Substitutions in a nanobody modelled against a histidine triad protein

The target was a histidine triad (HIT) protein with the sequence: MLDCIFCQIIQGQLPCARIYEDDRVLSFLDINPVARGHALVVPKRHYSTLFHIPPEDLEACIVAAKRVGAAVFKGVGASGLNVLQNNYRAAGQLIDHFHLHLIPRHAHDGFFTAWPGKPYPTGELDRILRKILPEV

The starting nanobody, numbered sequentially along its chain, was: QVQLVESGGGLVQAGGSLRLSCAASGFTSDNYFMNWFRRAPGKEREFVAAIYVASDALFYTDSVQGRFTISRDHAKNTVSLQMNSLRPEDTAVYYCAAVDLSGPKPKRYWGQGTRVTVSA

Co-folded model of the target and the binder:
Amino acid sequence: MLDCIFCQIIQGQLPCARIYEDDRVLSFLDINPVARGHALVVPKRHYSTLFHIPPEDLEACIVAAKRVGAAVFKGVGASGLNVLQNNYRAAGQLIDHFHLHLIPRHAHDGFFTAWPGKPYPTGELDRILRKILPEV
Amino acid sequence: QVQLVESGGGLVQAGGSLRLSCAASGFTSDNYFMNWFRRAPGKEREFVAAIYVASDALFYTDSVQGRFTISRDHAKNTVSLQMNSLRPEDTAVYYCAAVDLSGPKPKRYWGQGTRVTVSA
């Protein structure tokens, strides 16, 4: 799709710093990284979200992310790695093409250091579970 | 309104050099690529080189790596392609192009092209 930035990269209409490529997947460095070595893994076919990508392309993406993630981790001397995938604008998806972020981490780098969790009020855990189970 | 104006094409012998320029105007942000594409006789247009304006990151197709250098003059907002060690297979019409990424969908703009002929 020429309206999609990642489709344009896949088709050679935009450049990228390519890391890995096979029949289903392309991986390259993010042009506006949040950390040195921030990479992306995308399917070559256009799917919008986790809920749209078929299993075989999803599997190809996560297997490629394992390979590229290991290379990025070693190559930049990272102490950690986030694998992040956002669905819809509410979760921070800005490009409507499924992509995995591979974000190298270092101690005290200031990103995602704590999640602000809190326990459910009494009865709420069970009530929420009962709403989810029929949708599985 | 985005406008792209190329210059600098011509005839040169193999092994020689040429410098192409592209003047750009009308962009409202730095979130865009300036590109060079080329179309050889009987072939499809192909990517040659690019610069990402926000960071000056540079990109080249393999066949020109080490021979061509893309650069930007920040003051004049012009992009140049220095082409060294030219070969007859570099003969093509060279197009300045831009891809503006500031909106919800990329917008592509093309210059009119400048001819480069490399004689044996």
């Amino acid at each position: 799709m020429l309206d999609c930035i990642f489709c344009q990269i896949i088709q050679g209409q935009l450049p990228c710093a390519r890391i890995y490529e096979d029949d289903r997947v392309l991986s390259f460095l993010d042009i506006n990284p949040v950390a040195r070595g921030h990479a992306l893994v995308v399917p070559k076919r256009h799917y919008s979200t986790l809920f749209h990508i078929p299993p075989e392309d999803l599997e190809a993406c996560i297997v490629a992310a394992k390979r590229v993630g290991a290379a990025v981790f070693k190559g930049v001397g990272a102490s950690g790695l986030n694998v992040l995938q956002n669905n819809y604008r509410a979760a921070g998806q800005l490009i409507d093409h499924f992509h995995l972020h591979l974000i190298p981490r270092h101690a005290h780098d200031g990103f995602f250091t704590a999640w602000p969790g809190k326990p459910y009020p009494t009865g709420e855990l069970d009530r929420i579970l009962r709403k989810i189970l029929p949708e599985v | 309104q985005v406008q792209l104006v190329e210059s600098g094409g011509g005839l040169v012998q193999a092994g020689g050099s040429l410098r192409l320029s592209c003047a750009a105007s009308g962009f409202t942000s730095d979130n865009y690529f300036m590109n060079w594409f080329r179309r050889a006789p009987g072939k499809e247009r192909e990517f040659v080189a690019a610069i990402y304006v926000a960071s000056d990151a540079l990109f080249y197709t393999d066949s020109v790596q080490g021979r061509f250098t893309i650069s930007r003059d920040h003051a004049k907002n012009t992009v140049s392609l220095q082409m060294n060690s030219l070969r007859p297979e570099d003969t093509a019409v060279y197009y300045c192009a831009a891809v503006d990424l500031s909106g919800p969908k990329p917008k592509r703009y093309w210059g009119q092209g400048t001819r480069v002929t490399v004689s044996a």

All structures and outcomes described here came from computational prediction, and none from experimental measurement.

Design 1 introduced V99L in the nanobody's CDR3 and was predicted to bind far more weakly than the start. V99 had rested against target L14, whereas the leucine variant could not be placed reliably on the target. A longer side chain may have crowded the site, but there were no dependable contacts to confirm this. The start remained the working design.

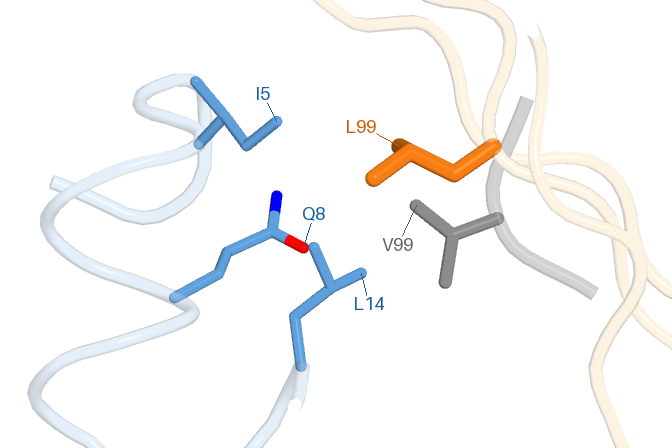
V99L is shown near target I5, Q8 and L14, with the old side chain in gray, the new one in orange and target residues in blue. Only one of the repeated predictions is pictured each time, with dashes for its possible hydrogen bonds; a bond that most other predictions lack is treated as absent in the text.

Design 2 combined K105R and P106F in CDR3, a pair that was predicted to be deleterious and was dropped. R105 kept the lysine's salt bridge to target D3. P106 had touched target D3, I5 and Q8, and phenylalanine reached L2 and C4 as well. The broader contact did not explain the decline, and the two effects could not be separated.

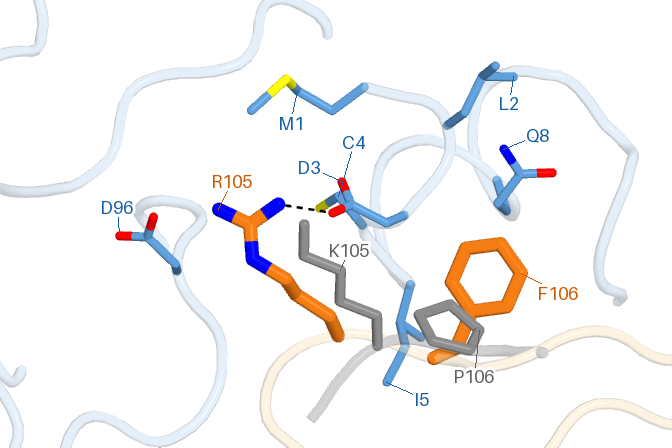
K105R and P106F are shown with target L2, D3, C4, I5 and Q8.

Design 3 carried Y52T in CDR2 and was predicted to bind much more weakly. Y52 had lain against target I31 and N32 and hydrogen-bonded to N32; with threonine, no reliable binding arrangement emerged. Threonine also has a hydroxyl, but it was probably too short to reach this loop or replace the ring's surface. Tyrosine was kept.

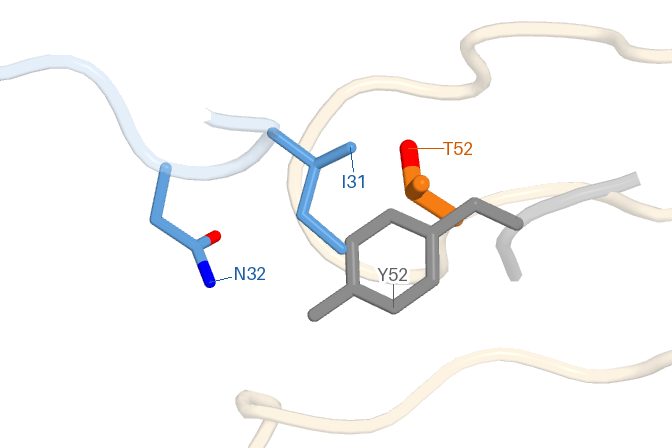
Y52T is shown beside target I31 and N32.

In design 4, the CDR3 substitution K105A was predicted to be neutral. Alanine still touched target D3 but could not form the salt bridge. The charge pair therefore seemed to contribute little, as is common when water competes for both partners. The working design was unchanged.

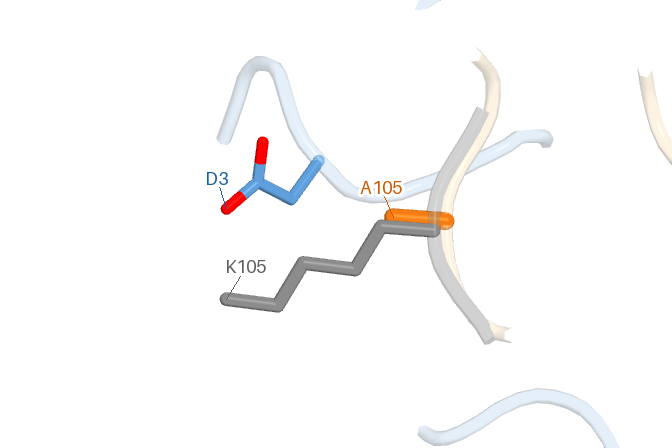
K105A is shown next to target D3.

Design 5 paired F59I in CDR2 with R108H in CDR3 and was predicted to bind about as tightly as the working design. I59 retained target P15 and C16 but no longer reached A17 or I31. H108 still hydrogen-bonded to target Q8 and touched Q13, although arginine's bond to the Q13 backbone was gone. Nanobody F33, L101 and P106 also lost contact with target L14, I5 and D3, respectively. The contacts did not explain why these losses were tolerated, and neither substitution was adopted.

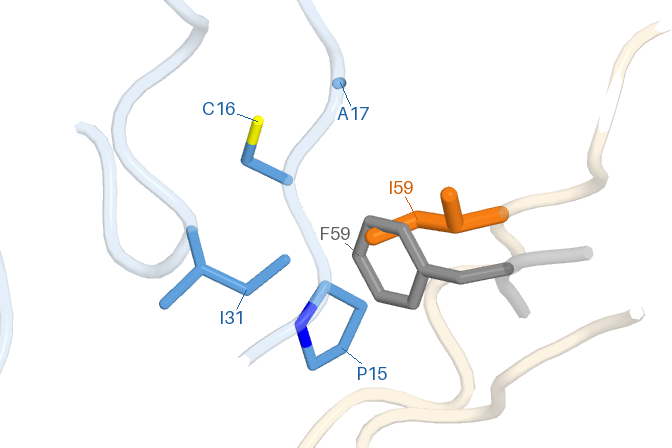
F59I is shown with target P15, C16, A17 and I31.

Design 6 made the CDR3 substitution P106A and was predicted to bind more tightly. Of proline's packing partners, target D3, I5 and Q8, alanine kept only I5, but it formed a backbone-to-backbone hydrogen bond with D3. Proline lacks an amide hydrogen and restricts the main chain, so replacing it plausibly allowed the two backbones to pair. This became the working design.

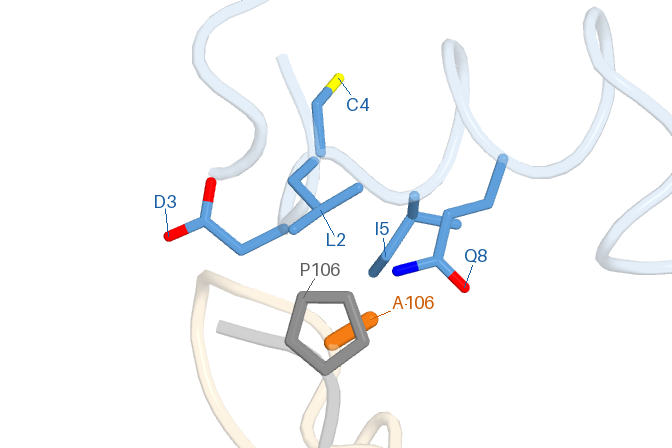
P106A is shown with target D3, I5 and Q8.

Design 7, with F33I in CDR1, was predicted to bind more weakly and was set aside. F33 had sat against target L14 and P15, whereas isoleucine only grazed these residues and I31. Packing was also lost between nanobody Y52 and target N32, and between nanobody F59 and target I31. A flat ring appeared to cover this hydrophobic patch better than a short, branched side chain.

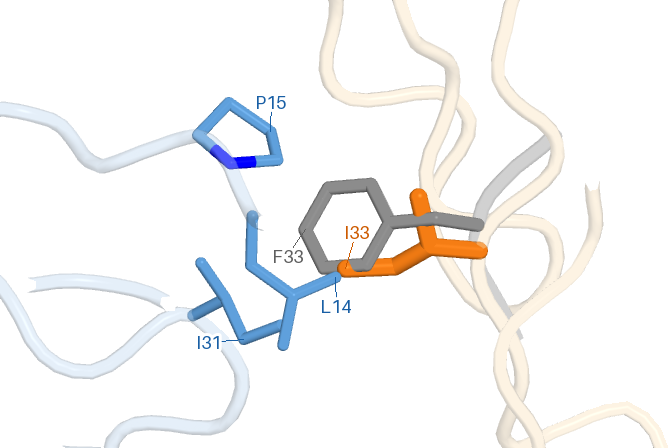
F33I is shown near target L14, P15 and I31.

In design 8, A106F was predicted to be deleterious. Phenylalanine spread across target L2, D3, C4, I5 and Q8, but alanine's backbone hydrogen bond to D3 disappeared. The added surface apparently did not compensate for that bond, and alanine stayed.

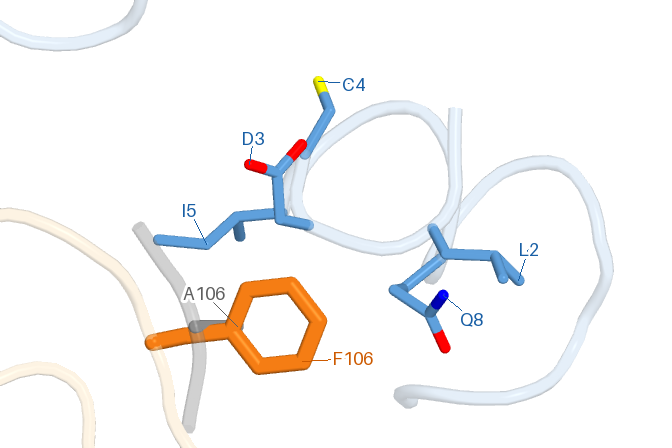
A106F is shown with target L2, D3, C4, I5 and Q8.

Design 9 combined F33Y in CDR1 with P104Y in CDR3, and together they were predicted to be beneficial. Y33 preserved the ring contacts with target L14 and P15. P104 had only skimmed target I5, L94 and I95, while Y104 settled against L94, and nanobody A106 gained contact with target Q8. Fuller coverage of the hydrophobic loop around L94 was a plausible cause, although neither substitution was tested alone. Both entered the working design.

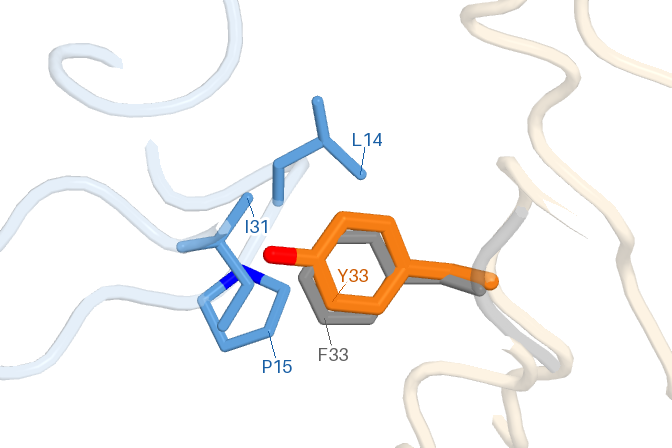
F33Y is shown with target L14, P15 and I31.

Design 10 introduced A106H and was predicted to bind far more weakly. Histidine touched target I5 and I95, giving up the backbone bond to D3 and the contact with Q8. Nanobody Y52 lost its hydrogen bond and packing with target N32, K105 stopped packing against target D3, and Y104 gained target R89. Such scattered changes suggested that the nanobody had shifted to accommodate histidine. The substitution was discarded.

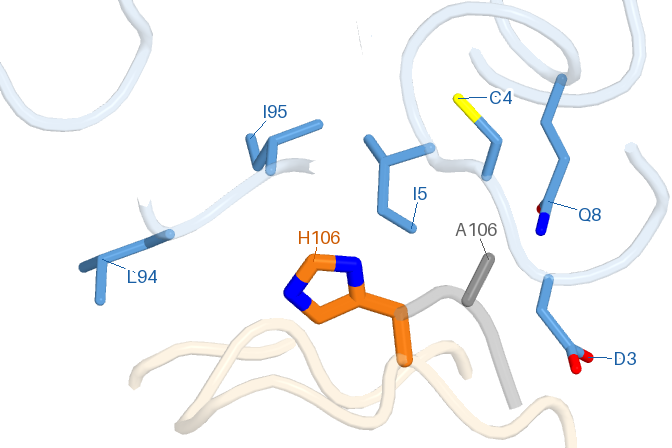
A106H is shown among target D3, I5, Q8 and I95.

Design 11 carried L101I in CDR3 and was predicted to bind more tightly, becoming the working design. Both leucine and isoleucine contacted I5 in the target helix, so the contacts alone did not explain the gain. Branching closer to the backbone may have given a snugger fit or steadied CDR3.

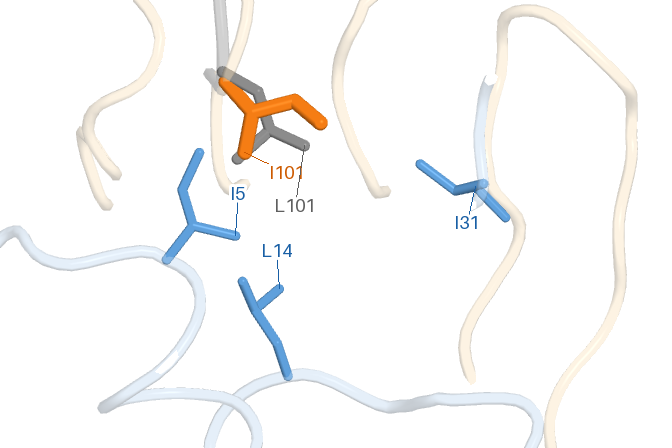
L101I is shown near target I5, L14 and I31.

In design 12, Y104E was predicted to be deleterious. Tyrosine in the working design by then covered both target L94 and I95, whereas glutamate reached only L94, and nanobody A106 lost contact with target Q8. A carboxylate was probably a poorer partner than an aromatic ring for these hydrophobic side chains. Y104 was retained.

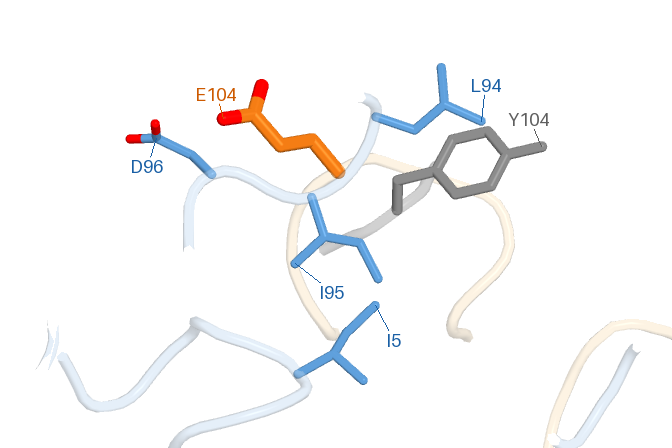
Y104E is shown with target I5, L94, I95 and D96.

Design 13 joined Y33R in CDR1 to R108P in CDR3 and was predicted to bind much more weakly. Y33 had covered target L14 and P15, and R108 had hydrogen-bonded to target Q8 and the Q13 backbone; the variant yielded no trustworthy model of the complex. A charge at the hydrophobic patch, proline's inability to donate those bonds, or both could have been responsible. Neither substitution was kept.

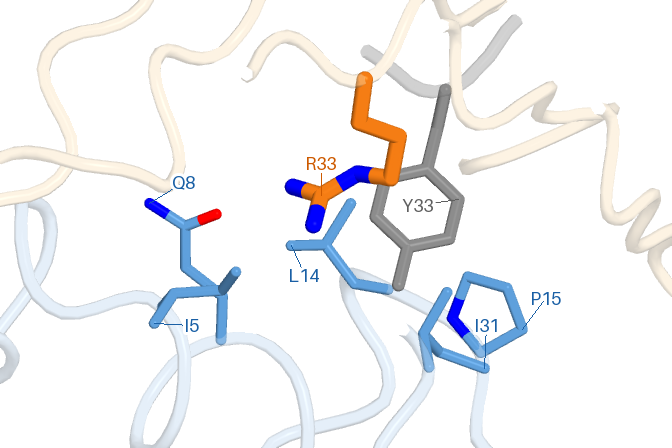
Y33R is shown near target L14, P15 and I31.

In design 14, the CDR3 pair I101W and A106H was predicted to be strongly deleterious and was rejected. W101 kept target I5 and added I31. H106 again lay against target I5 and I95, without alanine's backbone bond or its packing against D3 and Q8. Nanobody Y104 exchanged target I95 for R89, while Y33 and K105 lost packing with target L14 and D3, respectively. The resemblance to design 10 suggested that histidine contributed, but tryptophan's own effect remained unknown.

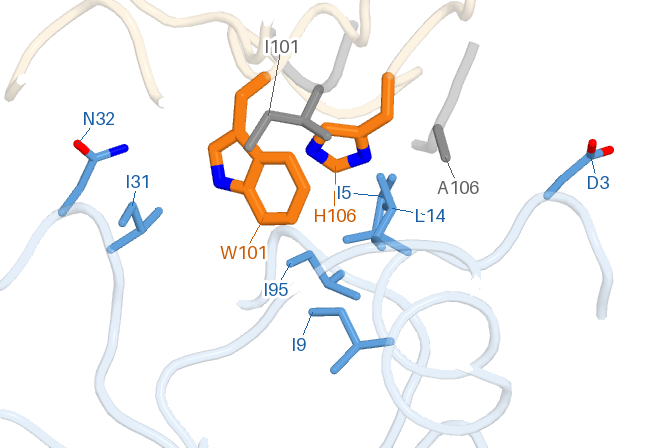
I101W and A106H are shown with target D3, I5, I31 and I95.

Design 15 placed A106F in the working design that now held Y33, I101 and Y104, where it was predicted to be neutral. Phenylalanine kept alanine's contacts with target D3, I5 and Q8, added L14, and preserved the backbone bond to D3. Nanobody R108 traded its hydrogen bonds to target Q8 and the Q13 backbone for bonding to the Q13 side chain. Survival of the D3 backbone bond may explain why phenylalanine was tolerated here but not in design 8. Alanine remained in place.

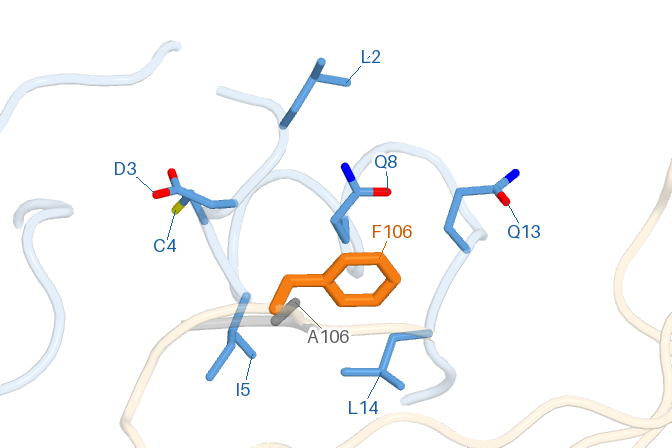
A106F is shown with target D3, I5, Q8, Q13 and L14.

Design 16, with Y33M in CDR1, was predicted to bind more weakly and was not adopted. Methionine touched target L14 and P15, as tyrosine had, and also I31, so no lost partner accounted for the result. Together with F33I, it suggested a preference for an aromatic ring, whose rigid face can stack against proline.

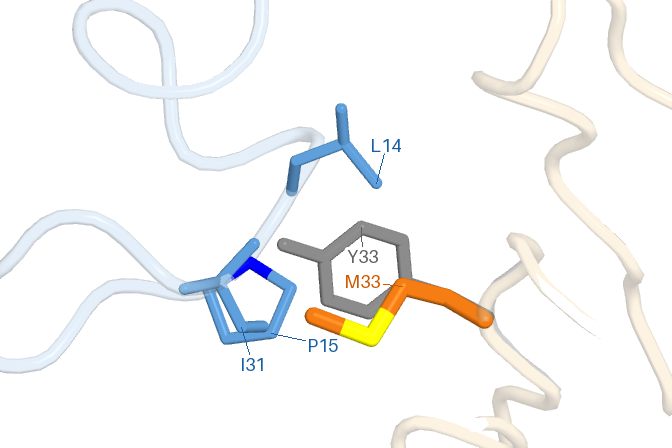
Y33M is shown beside target L14, P15 and I31.

The best design overall was design 11, which carried F33Y, L101I, P104Y and A106 from the P106A substitution. Its interface was modelled with confidence, and it was predicted to bind far more tightly than the start. Its sequence was: QVQLVESGGGLVQAGGSLRLSCAASGFTSDNYYMNWFRRAPGKEREFVAAIYVASDALFYTDSVQGRFTISRDHAKNTVSLQMNSLRPEDTAVYYCAAVDISGYKAKRYWGQGTRVTVSA

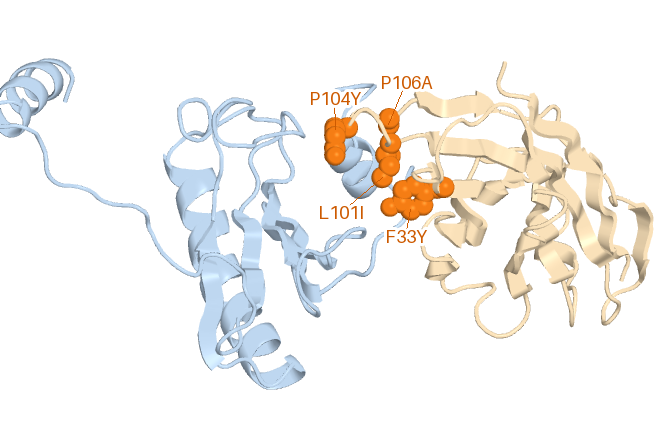
The whole final complex is shown with the target in pale blue, the nanobody in pale orange and the side chains that differ from the start as orange spheres.

Overall, the predictions favored a binder that covered the target's hydrophobic loop residues with aromatic rings: position 33 against L14 and P15, Y52 against I31 with a hydrogen bond to N32, and Y104 against L94 and I95. They also favored compact, branched side chains in CDR3, with V99 on target L14 and I101 on target I5. At position 106, they favored a residue that allowed backbone pairing with target D3, which alanine did most consistently.

The charge at nanobody position 105 appeared dispensable, and F59 and R108 tolerated joint replacement by isoleucine and histidine. Nanobody F37, against target Q13, and F47 and A50, against target P15, completed the interface but were never varied. The predictions argued against non-aromatic residues at 33, threonine at 52, leucine at 99, glutamate at 104, and proline or histidine at 106, where extra side-chain contact did not appear to make up for losing the backbone hydrogen bond.